# Designing an antibody against pseudoazurin

A methionine on a helix, with both its side chain and its backbone within an antibody's reach, marks this site on pseudoazurin from a Gammaproteobacteria bacterium. The binder is an antibody Fv, with each chain numbered sequentially. Structures and effects on binding all come from a prediction model, so they are plausible estimates rather than measurements.

Target sequence: MKASFLLAITLLCSSLFAEDHFVKMVNTDANGQIMVFDPPFLKVSVGDTVTFLPTDALHNSQSISYLSPNDGDSWLGEMNEELKVEFSTEGVYVYQCAPHIALGMIGVIQVGAPSNLDEINNNLAALETMIAVNKNRAKDYLSLVN

Starting Fv: VH: QVQLVQSGAEVKKPGSSVKVSCKASGGSLRDSTVSWVRQAPGQGLEWMGWIVQLADKANYAQKFQGRVIITADESSNTAYMELNSLKSEDTAVYYCAKEDWIEVKDPDEPIWDITHIWGQGTMVTVSS VL: DIVLTQTPLSLPVSLGDQASISCRSSQSLVDVNGNSFLHWYLQKPGQSPKLLIYKVSYRLSGVPDRFSGSGSGTDFTLKISRVEAEDLGVYFCSQLGGGRQLTFGAGTKLELK

Modelled complex:
Amino acid sequence: MKASFLLAITLLCSSLFAEDHFVKMVNTDANGQIMVFDPPFLKVSVGDTVTFLPTDALHNSQSISYLSPNDGDSWLGEMNEELKVEFSTEGVYVYQCAPHIALGMIGVIQVGAPSNLDEINNNLAALETMIAVNKNRAKDYLSLVN
Amino acid sequence: QVQLVQSGAEVKKPGSSVKVSCKASGGSLRDSTVSWVRQAPGQGLEWMGWIVQLADKANYAQKFQGRVIITADESSNTAYMELNSLKSEDTAVYYCAKEDWIEVKDPDEPIWDITHIWGQGTMVTVSS
Amino acid sequence: DIVLTQTPLSLPVSLGDQASISCRSSQSLVDVNGNSFLHWYLQKPGQSPKLLIYKVSYRLSGVPDRFSGSGSGTDFTLKISRVEAEDLGVYFCSQLGGGRQLTFGAGTKLELK
Repeated sequence: MKASFLLAITLLCSSLFAEDHFVKMVNTDANGQIMVFDPPFLKVSVGDTVTFLPTDALHNSQSISYLSPNDGDSWLGEMNEELKVEFSTEGVYVYQCAPHIALGMIGVIQVGAPSNLDEINNNLAALETMIAVNKNRAKDYLSLVN
Repeated sequence: QVQLVQSGAEVKKPGSSVKVSCKASGGSLRDSTVSWVRQAPGQGLEWMGWIVQLADKANYAQKFQGRVIITADESSNTAYMELNSLKSEDTAVYYCAKEDWIEVKDPDEPIWDITHIWGQGTMVTVSS
Repeated sequence: DIVLTQTPLSLPVSLGDQASISCRSSQSLVDVNGNSFLHWYLQKPGQSPKLLIYKVSYRLSGVPDRFSGSGSGTDFTLKISRVEAEDLGVYFCSQLGGGRQLTFGAGTKLELK
């Protein structure tokens, strides 16, 4: 009875400690970088949410399936709309603003352990061919994964 | 919705330069790739380069490096292609093409993707 | 660099014929998500290229259903089930290459016999 009750409380406490995170979609950040997610790298836990805020016009957030965990969470936001994503699968996710991929408008979310980082690094060239400006962003943001 | 209107036909002498304009309406050129493509008489389409105005960056095909300058002006929503040291083989129709974000439909599921909107073309004739 | 090879370069037809145009890519055009980014344009005399079909098989609004696209990987086909006079011109396949440059096939001229 006591052990089962403590286990139930532990599960509820884990649910109560889920965090809400926010990423702004902006034309320019405080450092003068253009077409960015702010913050561009975010580490979260399983069960957390990330809300993409349409701070500036003409942006969306879209997961990139070949740069995400196998059977991982996926999303495709409407342009100019707020999008809330709950993360249930560990790993590293690279995502884009689809209309601005040529400008390097991408971000990285790490959910718990970075189990798929080697696969992301092997596939990164495919993303980089779609980028005309700020080609090093993906490597720079991925270097923050730990 | 987005339309690209180019400047009129030009006749040029060898060794001179030409500057072709491409004005957008119904949308901005600022944050998308604008390419320039040419077509010589009886030949296919040849990519020359692009500009991304917001990043102040242009990229050129190696064949045109050093002879082509691609620019844009935000206040007029106009892109430009200047080709220097003209030769008779530069006789062609010159097109601008803007990347545009469009709804790509599958039955019952709207999706969004990128395609290109083209200007009407500008004939440039280089003859002595 | 990706090379697009179109065959035939010239396709003489009678009105009402079925027409078939091939485009072959030197590399696969299918990404890890299964998307194919090959497009078809028609260029009529004195006009700019007009998009007909995007992403292999999706017709642009206003394009008649006698046009159909198919294929995957490296081999793509545009078919016209019954050629009409307004269909005459040069057909190009196209894709977006590395560094976002436009790559084109050499074109196929659809013309009357």

Each candidate is compared with the parent sequence, the best design up to that point. Binder residues are marked heavy-chain or light-chain.

## Candidate 1

Heavy-chain D31P with light-chain R100Q ranks far worse. In the parent, heavy-chain D31 hydrogen-bonds to target H100, while light-chain R100 lies against target A102, M130 and A132 and hydrogen-bonds to the M130 backbone. Proline has no polar side chain and glutamine is shorter than arginine, so either could weaken an anchor. The candidate has no reliable placement to check this against.

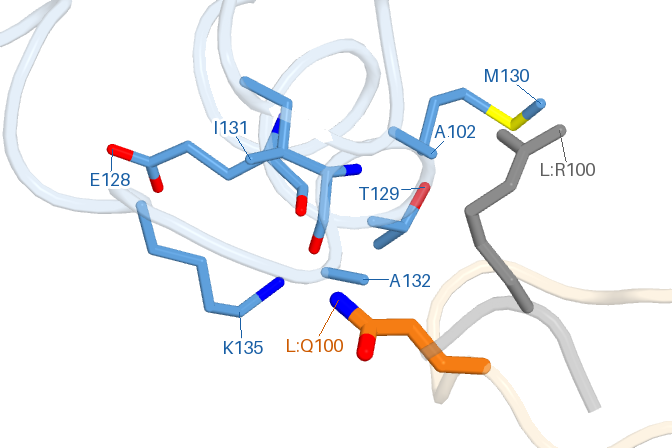
Light-chain R100Q is overlaid on the parent pose near target A102, M130 and A132, with the old side chain gray, the new one orange and target residues blue. Throughout, dashed lines are the polar contacts of just the one model drawn; only those that persist from model to model count as bonds in the text.

## Candidate 2

Heavy-chain A55F/W101Y brings a large predicted loss. In the parent, heavy-chain A55 touches target V133, and heavy-chain W101 covers target M79 and P99. Phenylalanine may crowd the first spot, or tyrosine may cover too little of the second, but the new complex is too uncertain to tell.

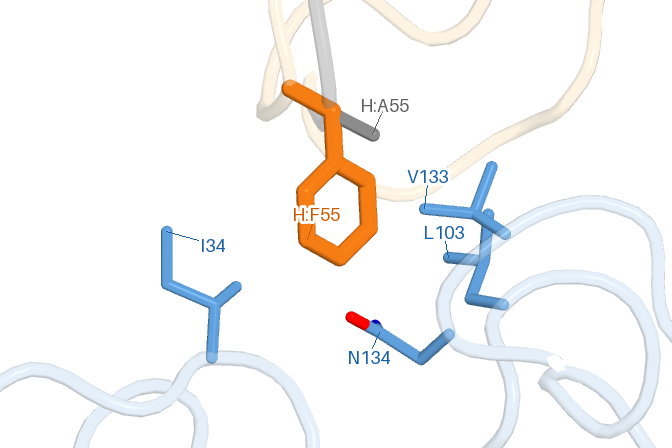
Heavy-chain A55F is shown near target I34, L103 and V133.

## Candidate 3

With light-chain V32Q/R100L, predicted binding is much weaker, and no dependable pose emerges. Glutamine puts a polar group where light-chain V32 meets target Y66. Leucine is nonpolar but cannot reproduce a side-chain hydrogen bond from light-chain R100 to the target M130 backbone. Either change could be responsible.

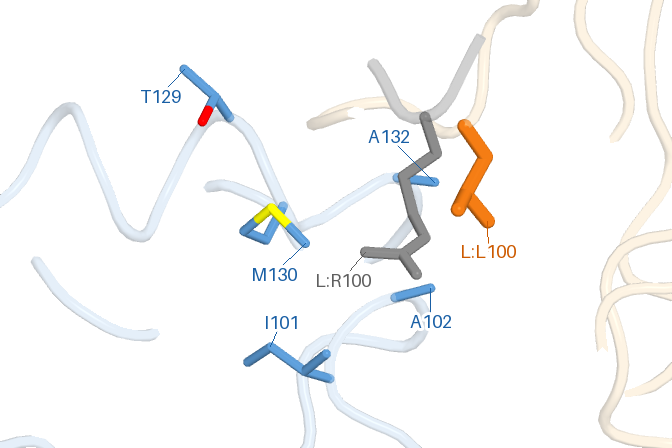
Light-chain R100L is shown beside target A102, M130 and A132.

## Candidate 4

Heavy-chain S32F/L54Y ranks better and becomes the parent sequence. Heavy-chain S32 has no lasting contact, whereas phenylalanine reaches target P99, and aromatic rings generally sit well against proline. Heavy-chain Y54 keeps the leucine's contacts with target I34 and M35 and adds a hydrogen bond to target T28. Both additions could contribute.

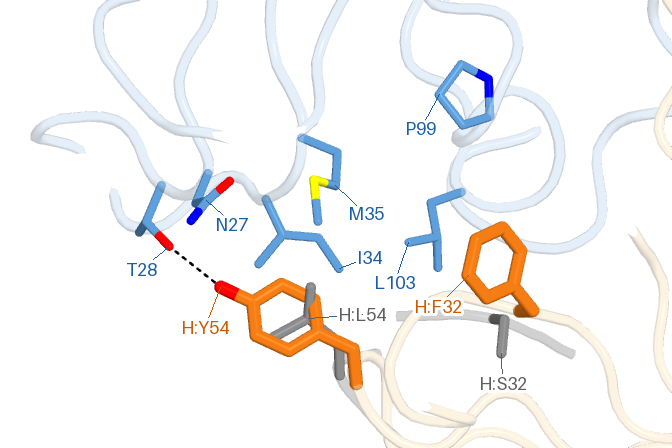
Heavy-chain S32F/L54Y is shown with target T28, I34, M35 and P99.

## Candidate 5

Heavy-chain D113L with light-chain L96K is predicted to be very harmful. In the parent, heavy-chain D113 makes no persistent contact and light-chain L96 only grazes target T129. Those contacts do not explain the result, and the new pose is unreliable. Removing one charge and adding another might disturb the antibody's own loops.

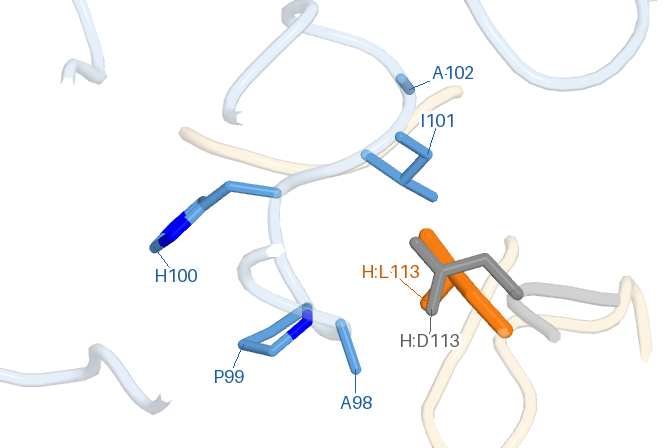
Heavy-chain D113L is overlaid on the parent pose near target P99, H100 and A102.

## Candidate 6

Heavy-chain D31E/F32S/Y54L with light-chain V32S ranks far worse, leaving the Fv without a credible placement. Two of these changes undo candidate 4, removing the groups that reach target P99 and T28. Glutamate also lengthens the side chain facing target M35 and H100, and serine replaces the light-chain valine against target Y66 and N123. The losses may add up.

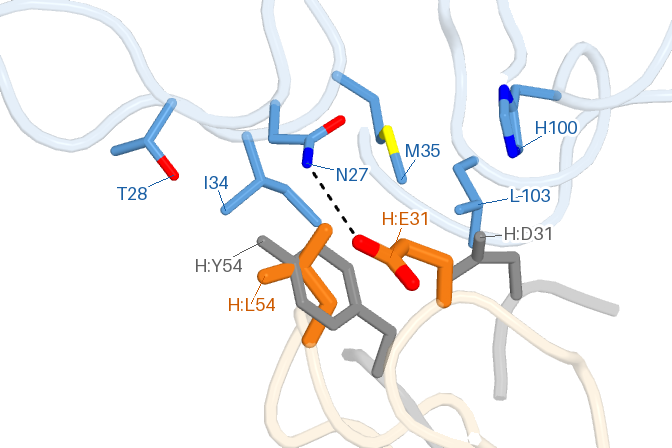
Heavy-chain D31E/Y54L is shown with target T28, I34, M35 and H100.

## Candidate 7

A large predicted loss follows heavy-chain D31F with light-chain F37L. Phenylalanine cannot make the hydrogen bond from heavy-chain D31 to target H100. Light-chain F37 has no stable contact in this parent, though it could support nearby loops. With the pose uncertain, the two effects cannot be separated.

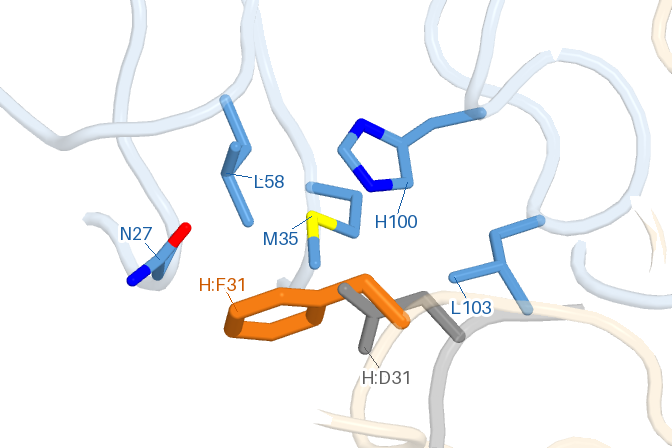
Heavy-chain D31F is shown near target M35, L58 and H100.

## Candidate 8

Heavy-chain F32L/A55R/P107V/I111F makes predicted binding much weaker and gives no trustworthy complex. The changes remove the ring against target P99, put a long charged side chain by target V133, and enlarge the residue touching target L76. Heavy-chain P107 has no regular contact but may stiffen CDR-H3. Crowding and altered loop shape are both plausible causes.

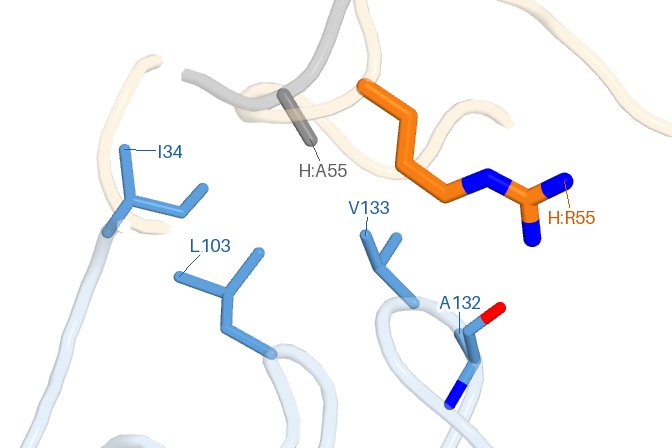
Heavy-chain A55R is overlaid on the parent pose near target I34, L103 and V133.

## Candidate 9

Heavy-chain W112Y/D113Y with light-chain V32P/R100G ranks far worse. Neither heavy-chain residue holds a contact in the parent. On the light chain, glycine removes the whole side chain lying along target A102, M130 and A132, and proline constrains the loop beside target Y66. These are reasonable suspects, but there is no reliable pose to confirm them.

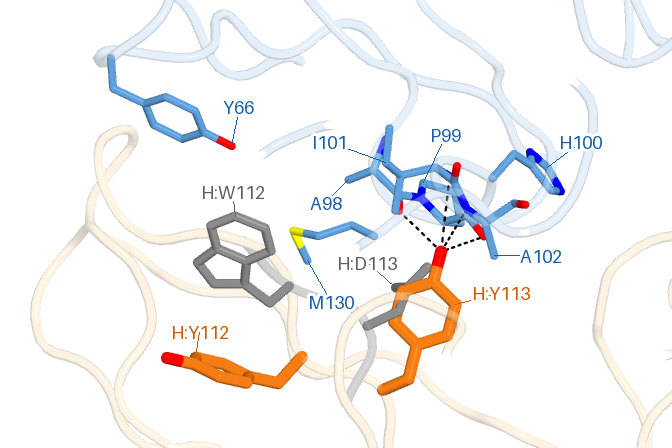
Heavy-chain W112Y/D113Y is shown near target Y66, A98, P99 and M130.

## Candidate 10

Heavy-chain T33L/W112Y gives a large predicted gain and is carried forward. Neither old residue has a sustained contact, and the new ones only brush the target, leucine at A132 and tyrosine at A98. Such light contacts hardly explain the gain, so the loops may simply settle better. W112Y also appears in candidate 9, which shows how a group of changes can conceal a usable one.

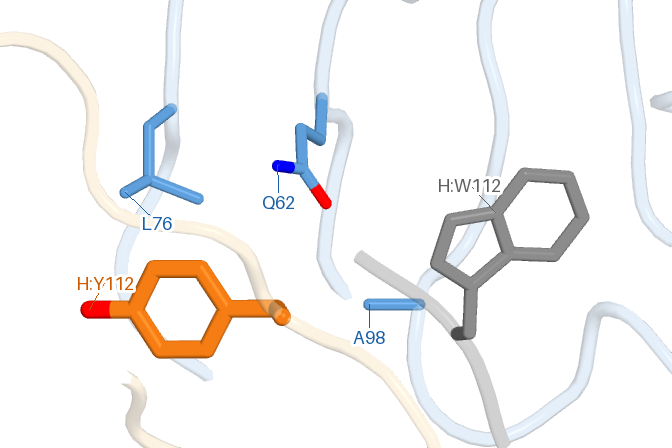
Heavy-chain W112Y is shown near target Q62, L76 and A98, with the parent overlaid on the new pose.

## Candidate 11

Heavy-chain F32W/V52G with light-chain V30G/Y54E is predicted to be strongly harmful, and the docking becomes uncertain. The glycines strip away side chains that touch target L103 and A126, while tryptophan enlarges the ring at target P99. Light-chain Y54 is a framework residue without a consistent target contact. Lost nonpolar contact and looser loops may both matter.

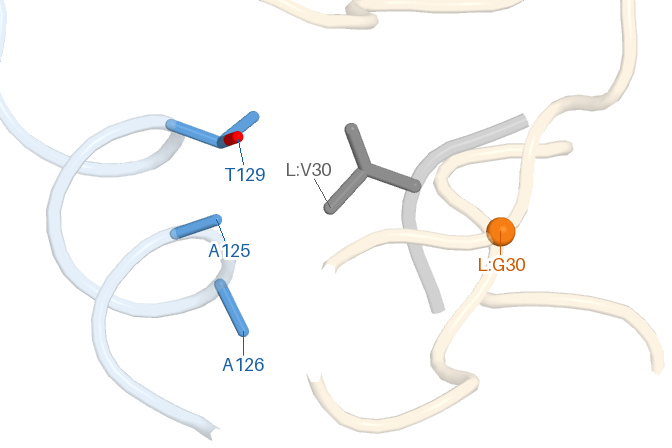
Light-chain V30G is overlaid on the parent pose beside target A125, A126 and T129.

## Candidate 12

Heavy-chain Q53P/Y54I/P110T with light-chain R100Y ranks worse. Light-chain Y100 preserves the arginine's contacts, including the hydrogen bond to the target M130 backbone. Heavy-chain I54 keeps target I34 but gives up N27, T28 and M35. Heavy-chain T110 loses the proline's faint contacts with target Q62 and L76, and heavy-chain position 53 stays out of contact.

The pose also shifts. Heavy-chain K57 gains target V133 as heavy-chain A55 loses it, heavy-chain F32 leaves target P99, and light-chain F37 leaves target A126. Adding one proline and removing another may reshape the loops.

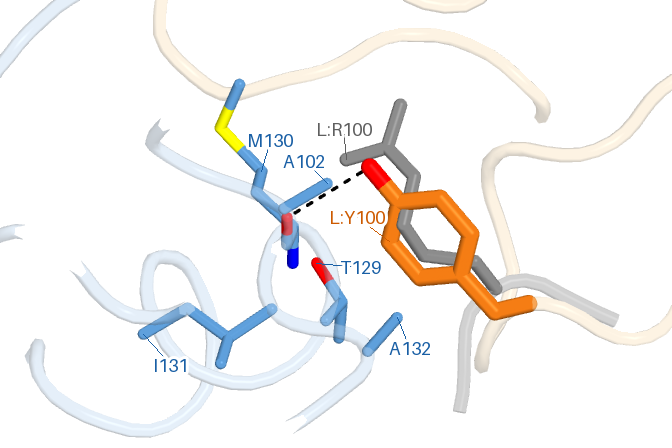
Light-chain R100Y is shown with target A102, M130, I131 and A132.

## Candidate 13

Heavy-chain D31Q/P110H is predicted to be harmless, ranking about level with the parent sequence, which is kept. Glutamine retains the contacts with target M35 and H100, including the hydrogen bond, suggesting that a negative charge is dispensable here. Histidine reaches target I64, Y66 and M130 and hydrogen-bonds to target Y66 and Q96, where proline only skims target Q62 and L76. Further contacts appear nearby, yet the ranking does not improve. The cost of burying polar groups may offset them.

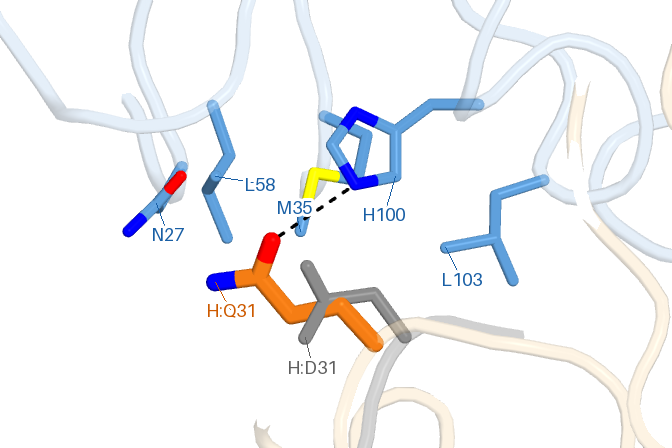
Heavy-chain D31Q is shown beside target M35 and H100.

## Candidate 14

Predicted binding is far weaker with heavy-chain W50L/Y112T. The smaller side chains lose target A132 and A98, respectively. Some contacts form elsewhere, but heavy-chain D31 leaves target M35, heavy-chain F32 leaves target P99, and light-chain F37 leaves target A126. One or both aromatic residues may brace the binding surface beyond their own contacts.

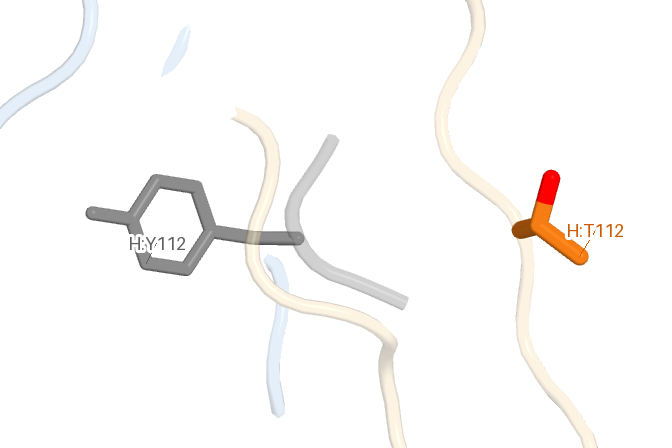
Heavy-chain Y112T is shown with the parent overlaid on the new pose and no target residue close enough to draw.

## Candidate 15

Heavy-chain V52M/E109G with light-chain F37R/L96P ranks far worse. Methionine keeps target L103 and adds V133, and heavy-chain position 109 remains out of contact. Light-chain F37 spans target A126, T129 and M130, but arginine retains only M130, and light-chain P96 loses the leucine's slight touch on target T129. Heavy-chain F32 also leaves target P99. Poorer coverage of the target helix probably contributes to the loss.

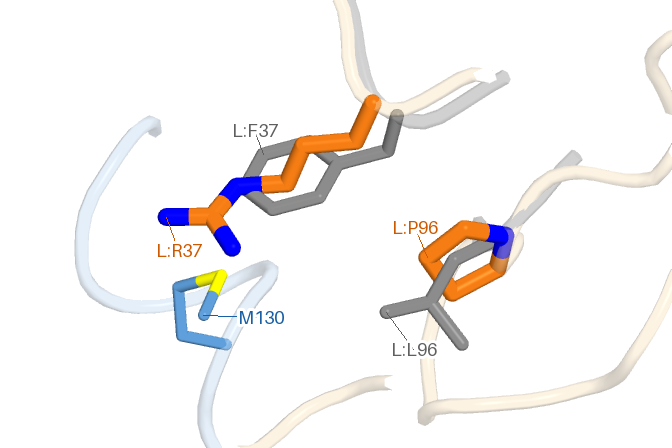
Light-chain F37R/L96P is shown near target M130, with the parent overlaid on the new pose.

## Candidate 16

Heavy-chain Y54I/I114P/H116M with light-chain G98D is predicted to be helpful, and it replaces the parent sequence. Two positions gain contacts where they had none: heavy-chain P114 rests against target M130, and light-chain D98 forms a salt bridge with target K135. Heavy-chain position 116 stays out of contact. As in candidate 12, heavy-chain I54 keeps only target I34, so the tyrosine's hydrogen bond appears expendable.

Heavy-chain L33 now meets target A102 as light-chain R100 leaves it. Heavy-chain V52 gains target V133, the heavy-chain Y112 backbone bonds to target Q62, and heavy-chain D31 loses its packing against target H100. The salt bridge and proline contact are plausible sources of the gain, though neither is tested alone.

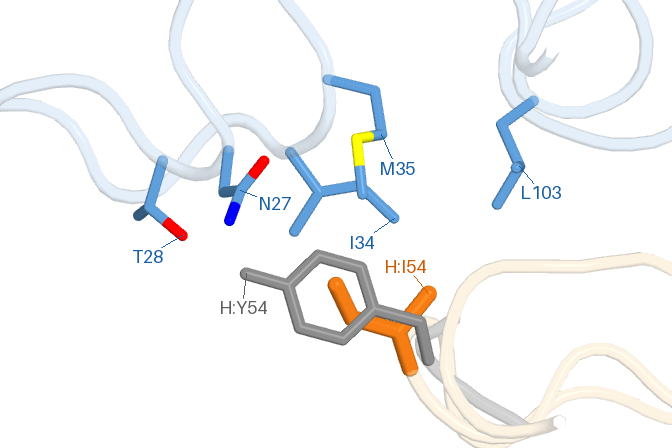
Heavy-chain Y54I is shown near target N27, T28, I34 and M35.

## Candidate 17

Heavy-chain L33Y with light-chain G99A produces a large predicted loss. Tyrosine keeps the leucine's contact with target A102 and hydrogen-bonds to the target P99 backbone. Light-chain A99 trades the glycine's fleeting contacts with target T129, I131 and K135 for a bond between its backbone and that of target M130.

Despite these bonds, the pose moves. Heavy-chain F32 switches from target P99 to L58, heavy-chain D31 loses target M35, and heavy-chain K57 replaces V52 at target V133. The added bulk may displace an otherwise close fit.

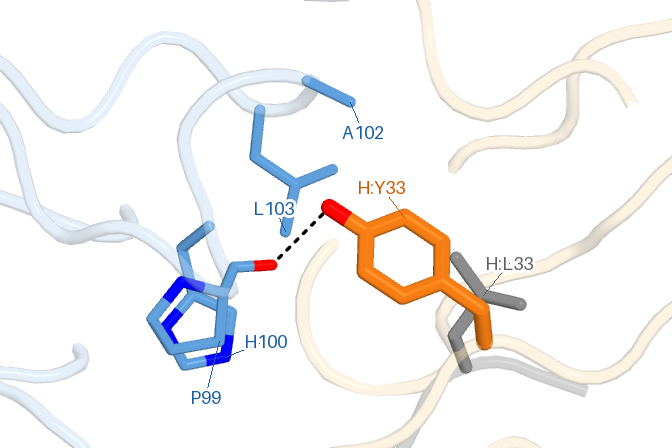
Heavy-chain L33Y is shown near target P99, H100 and A102, with the parent overlaid on the new pose.

## The resulting design

Candidate 16 is the best overall, ranking far better than the start with a confidently predicted interface. It carries heavy-chain S32F/T33L/L54I/W112Y/I114P/H116M and light-chain G98D.

Final Fv: VH: QVQLVQSGAEVKKPGSSVKVSCKASGGSLRDFLVSWVRQAPGQGLEWMGWIVQIADKANYAQKFQGRVIITADESSNTAYMELNSLKSEDTAVYYCAKEDWIEVKDPDEPIYDPTMIWGQGTMVTVSS VL: DIVLTQTPLSLPVSLGDQASISCRSSQSLVDVNGNSFLHWYLQKPGQSPKLLIYKVSYRLSGVPDRFSGSGSGTDFTLKISRVEAEDLGVYFCSQLGDGRQLTFGAGTKLELK

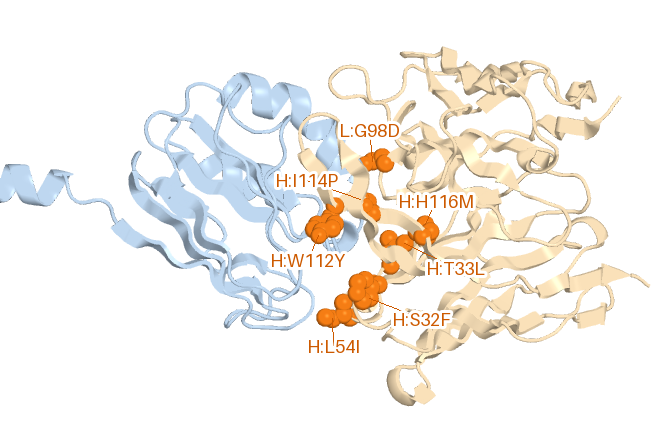
The final complex shows the target in pale blue and the binder in pale orange, with side chains that differ from the start as orange spheres.

## What this target wants

The predictions favor mostly nonpolar coverage of two areas, although every candidate combines changes and individual preferences remain inferences. Around target M130, they favor an aromatic at light-chain 37, leucine at light-chain 96 and proline at heavy-chain 114. Light-chain 100 suits a long side chain able to hydrogen-bond to the target backbone, with arginine retained throughout.

Around target P99, they favor the rings of heavy-chain F32 and W101. Every interpretable pose that loses the F32 contact ranks worse. Small or aliphatic side chains at heavy-chain 33, 52, 54 and 55 cover target A102, L103, I34 and V133, while heavy-chain W50 meets target A132.

At the edges, the favored design pairs light-chain D98 with target K135 and places heavy-chain Y112 against target L76, with a hydrogen bond to target E78. Heavy-chain 31 tolerates aspartate or glutamine.

The predictions argue against stripping contact residues to glycine, shrinking the supporting aromatics together, or adding bulk at heavy-chain 55. Extra hydrogen bonds are not enough if the established nonpolar contacts shift to make room for them.